# Mutating a minibinder against a MATH domain-containing protein

The target is a MATH domain-containing protein from Euteleostomi.

Target sequence: NPGPGFYTGKPGYKLCLRLHIQLPNSQRCANFISLFVHTMQGEYDSHLPWPFQGTIRLSILDQSEGLARQNHEEVMEAKPELLAFQRPTIHRNPKGFGYVTFMHLQALKQRTYVKDDTLLVRCEVVTRKILTNVRTDLLN

Starting binder sequence: EEEEEEEGNRTIIRDENGRELVELDDDDDDEDEGSYSVDLEDGVRDLRTIKPSPDDPDDDLLIVVEFVFPVNLSKILPLR

Every structure here is computed rather than measured, as is every verdict on whether a mutation strengthens, weakens or preserves binding.

## Round 1: V22H and I63F

The starting binder is the first template, the design that mutations are made on and compared with. Its strand residues V22 and I63 pair with target G98 and V125 through backbone hydrogen bonds, and lie against target V100 and T8, respectively.

The mutant ranks about the same and is set aside. F63 reaches target F6 and Y7, and both backbone pairings survive, as they can when side chains change.

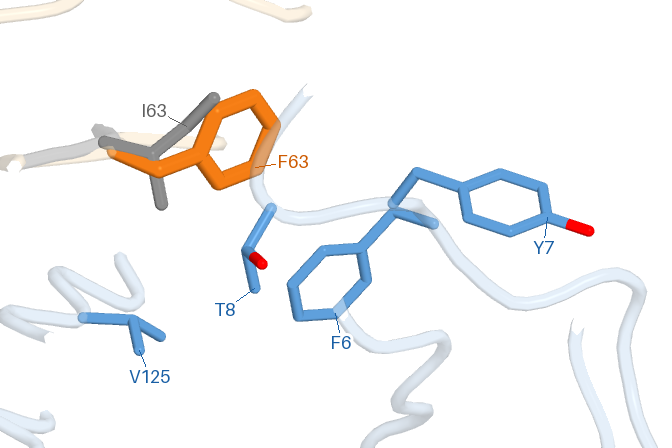
I63F beside target F6, Y7, T8 and V125, with the old side chain gray, the new one orange and target residues blue. Each close-up shows one of several predicted models, with close polar atoms joined by dashes; a bond that most other predictions lack is treated as absent in the text.

## Round 2: S37G

Binder S37, in a strand, hydrogen-bonds to target R18 and H20.

The modelled interaction gets stronger, and this becomes the template. Glycine gives up those bonds, while binder D26 gains contact with target H38 and I76 with target L23. Removing the side chain may let its neighbours settle differently, but the contacts offer no clear explanation.

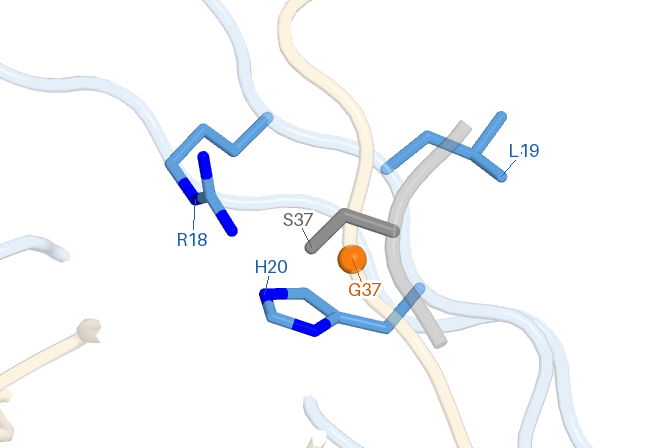
S37G near target R18, L19 and H20.

## Round 3: E33L and P57L

Both are binder loop positions. E33 only grazes target N25, and P57 has no lasting contact.

The ranking hardly moves, so the template stays. Although the pose shifts, neither leucine finds a steady partner.

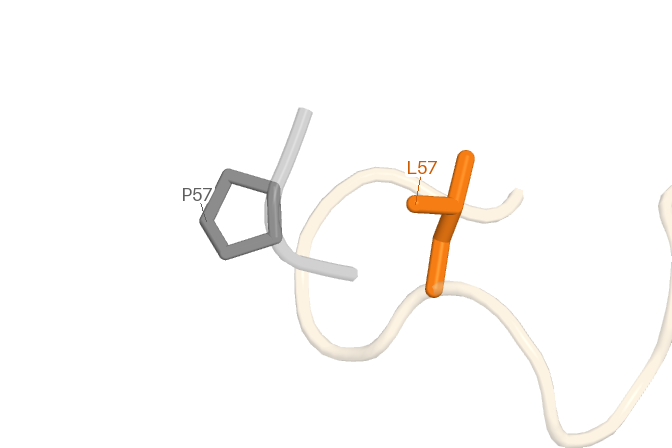
P57L, with the old binder overlaid on the new pose and no target residue close enough to draw.

## Round 4: F69W

Binder F69, in the long final strand, rests on target L19, I21 and L119 and pairs with the L119 backbone.

The result is a tie, and tryptophan is not kept. The pose changes: W69 pairs with target V121 and lies against F6, L17 and C123. The strand apparently has more than one workable register, meaning its alignment with the target strand.

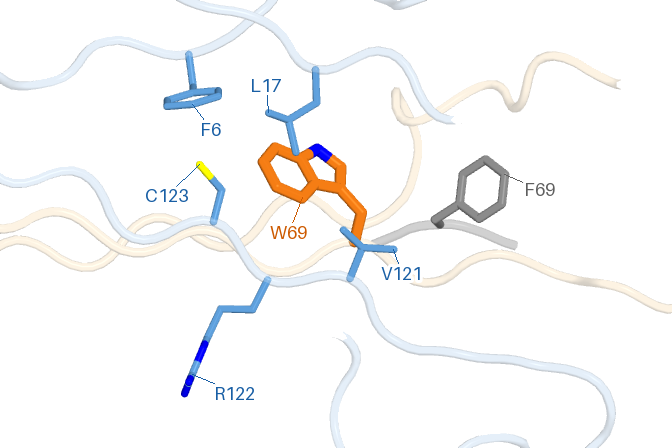
F69W with target F6, L17, V121, R122 and C123, the old binder overlaid on the new pose.

## Round 5: D42P, L61E, I63V and F69V

Binder loop residue D42 brushes target G3. L61, I63 and F69 pair with the backbones of target T127, V125 and L119.

Predicted binding holds level, and the template stands. All those pairings persist, which may be why V69 can afford to lose touch with target L19 and I21.

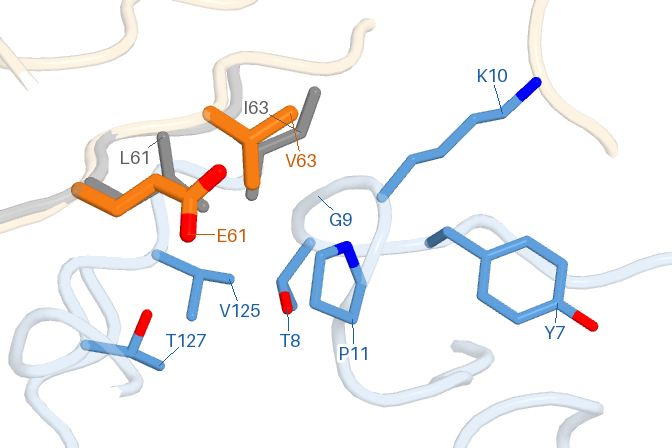
I63V and L61E near target Y7 to P11, V125 and T127.

## Round 6: Y36V

Binder Y36 pairs with the backbone of target I21 and also leans against that residue.

The design ranks much as before and is dropped. Valine keeps only the backbone bond, suggesting that the ring contributes little.

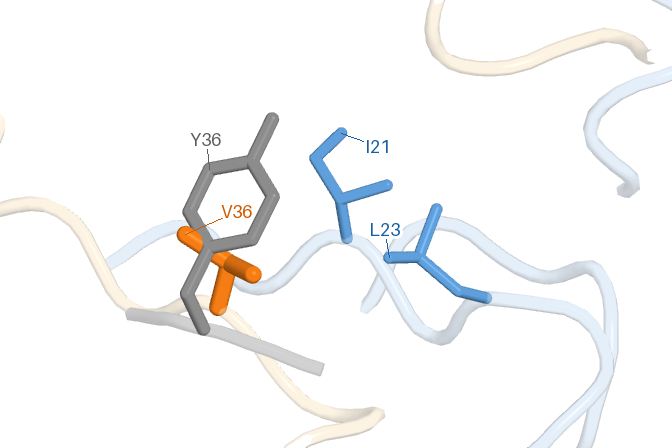
Y36V beside target I21 and L23.

## Round 7: L61E and F67Q

Binder L61 pairs with target T127. F67 pairs with target V121, its ring against F6 and L17.

This mutant ranks better and takes over as the template. The strand slides by two residues: Q67 pairs with target C123, while binder F69 inherits the hydrophobic site at target F6 and L17. E61 now pairs with target K129 and forms a salt bridge to it.

L61E brought no gain in round 5, in the old register. Plausibly, polar Q67 encourages the slide and the slide gives E61 a positive partner, though neither mutation is tested alone.

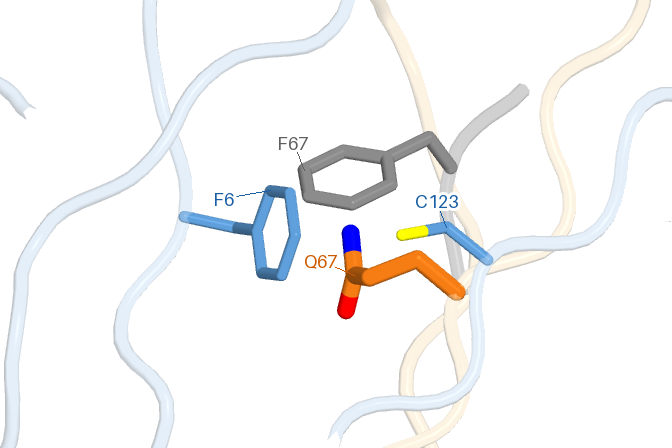
F67Q with target F6 and C123, the old binder overlaid on the new pose.

## Round 8: L62F and E66Q

Binder L62 lies on target V126 and R128. E66 forms a salt bridge with target R122 but sits close to the like-charged E124.

Nothing much changes in the ranking, and neither mutation is retained. F62 adds contact with target T127, and Q66 hydrogen-bonds to target E124. Losing an attraction and a repulsion together may roughly cancel.

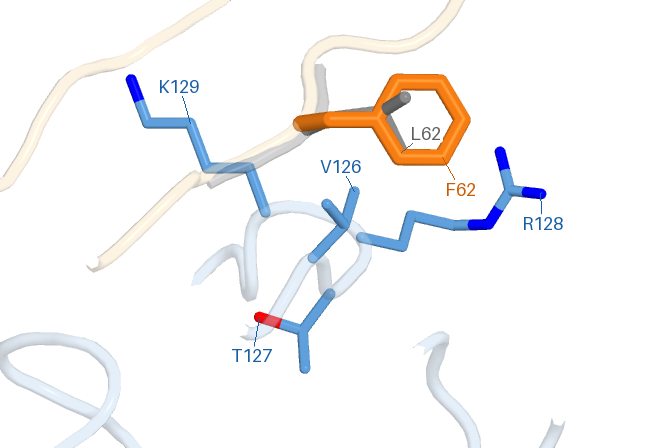
L62F beside target V126, T127, R128 and K129.

## Round 9: E23H and V65K

Binder E23 hydrogen-bonds to the backbone of target L83 and A84, at a short helix. V65 pairs with target V125 and nestles against it and T8.

The modelled interaction gets weaker, so the template is unchanged. H23 loses the bond to L83, K65 loses the packing against V125, and binder E61 loses its salt bridge. Either a ring that misses a backbone bond or a charge in a nonpolar spot could be responsible.

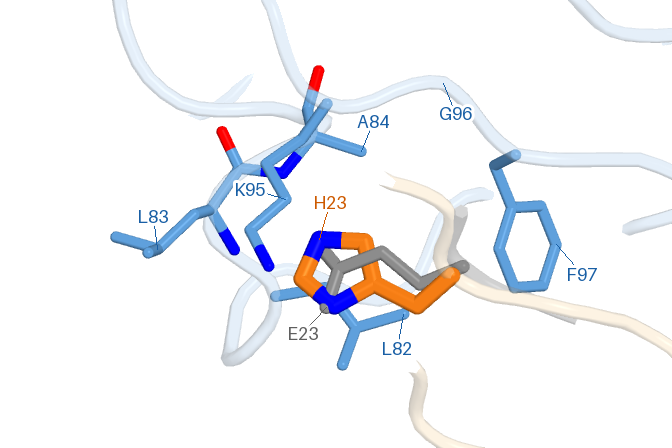
E23H among target L82 to A84 and K95 to F97.

## Round 10: Q67E and I76A

Binder Q67 touches target F6 and pairs with C123. I76, in the binder's helix, rests on target I21.

The pair makes no appreciable difference and is not adopted. E67 keeps glutamine's contacts and A76 hardly reaches I21, so that helix contact seems dispensable.

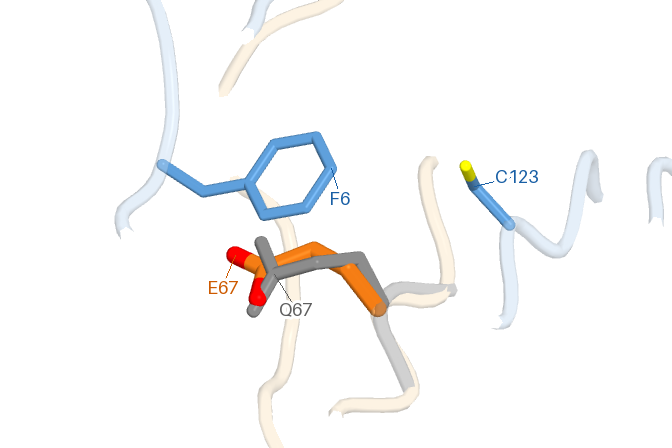
Q67E beside target F6 and C123.

## Round 11: G34Y, D59S, V64L and E66D

Binder G34 pairs with target L23, and D59 skims target R128. V64 lies on target E124 and V126, and E66 bridges to R122.

Again the ranking is level and the template stays. Y34 adds contact with target N25, S59 and L64 make little or none, and D66 keeps the salt bridge. Small gains and losses may balance.

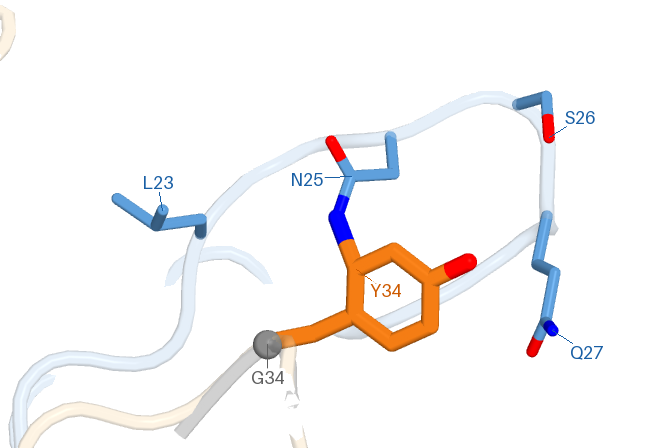
G34Y near target L23, N25, S26 and Q27.

## Round 12: D29L and G37S

Binder loop residue D29 hydrogen-bonds to target H20 and forms a salt bridge with R28. G37 sits loosely beside target R18 to H20.

The modelled interaction is about as strong as before, and the mutant is left behind. L29 lies against H20, and the restored serine hydrogen-bonds to it. Glycine's earlier advantage may therefore depend on its surroundings.

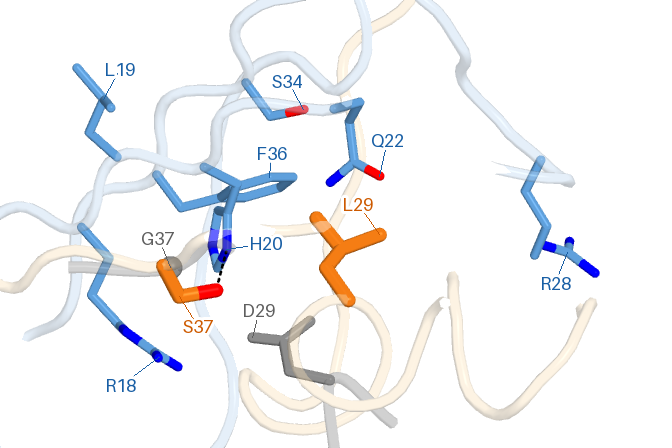
D29L and G37S with target R18, L19, H20, Q22, R28, S34 and F36.

## Round 13: E20D, E61Q, V68S and F69K

Binder E20 grazes target G98 and Y99, E61 bridges to target K129, and V68 touches target R122. F69 fills the site at target F6 and L17.

The design ranks far worse and is discarded. The strand slips back to its original register, with Q61 pairing to target T127 and K69 to L119. The salt bridge is gone, and neither S68 nor K69 packs appreciably. With position 67 already polar, losing F69 probably leaves no good occupant for the hydrophobic site, though the other mutations may share the blame.

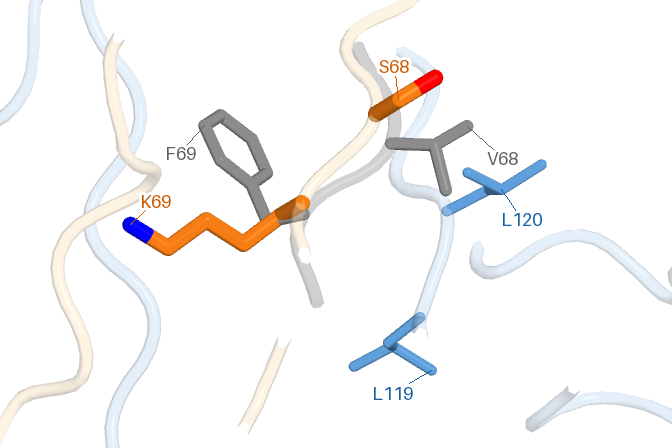
F69K and V68S near target L119 and L120, the old binder overlaid on the new pose.

## Round 14: I13L and D25P

Binder strand residue I13 touches target K79 and L82. In a loop, D25 forms a salt bridge with target K95.

Predicted binding is essentially unchanged, so the template remains. L13 turns to target F97, P25 makes only glancing contact, and binder D26 loses its bonds to target R92 and P94. These loop contacts seem to count for little.

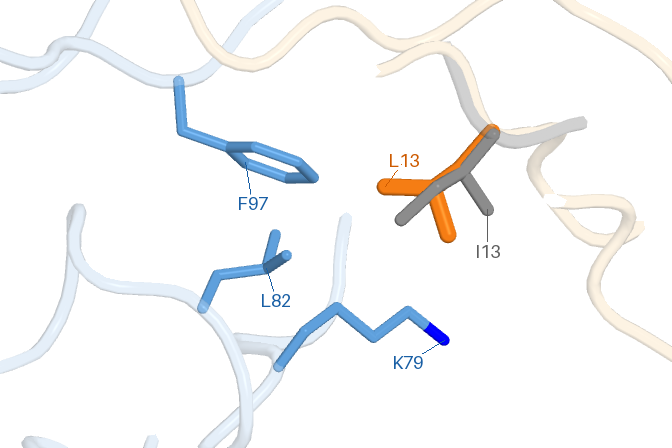
I13L with target K79, L82 and F97.

## Round 15: L40A and I63N

Binder L40 pairs with target L17 and packs against L17, L19 and V121. I63 pairs with target T127 and touches K129.

This version ranks worse and is not carried forward. N63 preserves isoleucine's contacts, whereas A40 has no steady ones. Uncovering the hydrophobic patch is the likelier cause, although L40A is not tested alone.

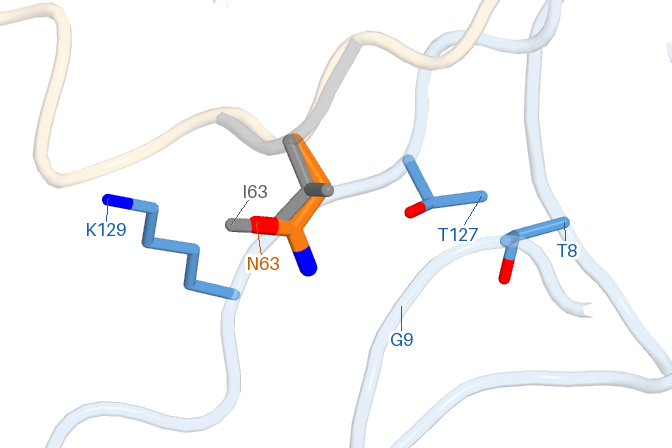
I63N near target T8, G9, T127 and K129.

## Round 16: L24M and E66L

Binder loop residue L24 lies on target R28 and F36 and hydrogen-bonds to the G96 backbone. E66 bridges to target R122.

The mutant ties with the template, which stays. M24 reproduces leucine's contacts, and L66 lies across target R122 and E124. As in round 8, that salt bridge appears optional.

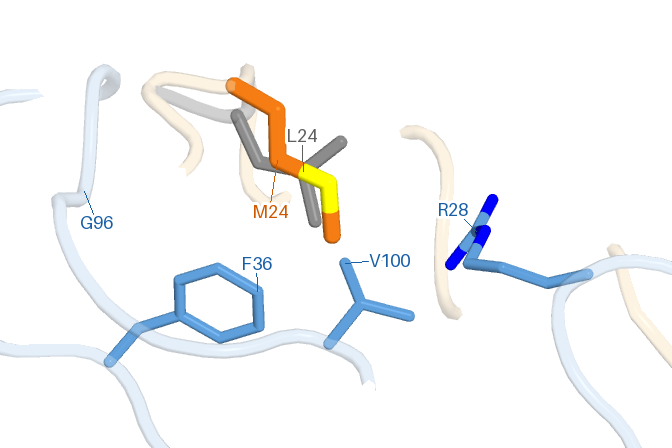
L24M with target R28, F36, G96 and V100.

## Round 17: L24M and D26T

Binder L24 again starts against target R28 and F36. D26 forms a salt bridge with target R92 and a backbone bond with P94.

The modelled interaction strengthens, making this the template. T26 hydrogen-bonds to target R18, H20 and H38 and packs against F36 and H38, while binder D27 takes over the bridge to R92. Since M24 changes no contacts, threonine is the likelier contributor: its hydroxyl and methyl suit a mixed polar and aromatic surface.

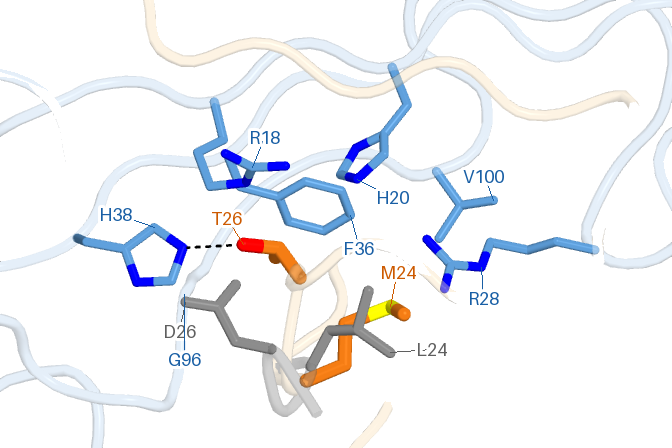
D26T and L24M with target R18, H20, R28, F36, H38, G96 and V100.

## Round 18: E23Q, D25P, L47I and V68E

Binder E23 bonds to the backbone of target L83 and A84, and V68 touches target R122. D25 only brushes target P94 and K95, as L47 does T8 and G9.

The combination ranks better and is kept. Q23 preserves the backbone bonds that histidine partly lost, and E68 rests on R122 without a salt bridge. Elsewhere, binder F69 gains packing on target V121 and D32 bridges to target R28. Proline may stiffen the loop, but the contacts single out no mutation.

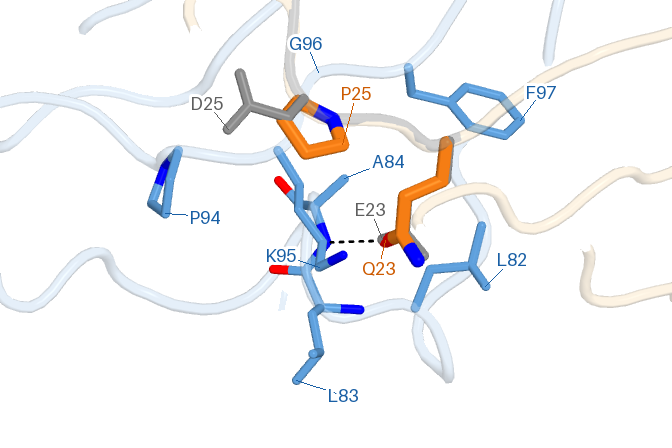
E23Q and D25P near target L82 to A84 and P94 to F97.

## The final design

The round 18 design is the best overall. It ranks far better than the start and has a confidently predicted interface, carrying E23Q, L24M, D25P, D26T, S37G, L47I, L61E, F67Q and V68E.

Final binder sequence: EEEEEEEGNRTIIRDENGRELVQMPTDDDDEDEGSYGVDLEDGVRDIRTIKPSPDDPDDDELIVVEQEFPVNLSKILPLR

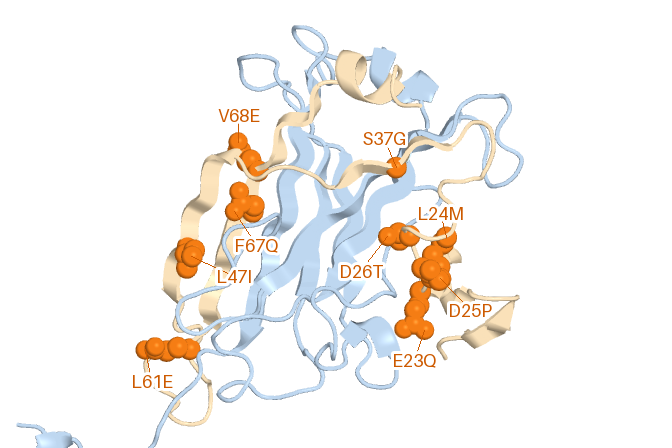
The final complex, with the target pale blue, the binder pale orange and side chains that differ from the start as orange spheres.

## What this target wants from a binder

The predictions favor backbone pairing along the target's exposed edges: binder 22 and 24 with target G98 and G96, binder 34 to 40 with target L23 to L17, and binder 61 to 71 with target K129 to L119.

They also favor sizeable hydrophobic side chains at binder 40 and 69, covering target F6, L17, L19 and V121, and a nonpolar one at 65, against V125. In this register, binder 67 can be polar and glutamate at 61 reaches target K129. Glutamine or glutamate at 23 suits the backbone of target L83 and A84, and threonine at 26 suits target R18, H20, F36 and H38. Binder 62, 64 and 66 appear tolerant.

The changes to avoid are lysine at binder 65 or 69, alanine at 40 and histidine at 23. Each appears in a design with weaker predicted binding, though always alongside other mutations.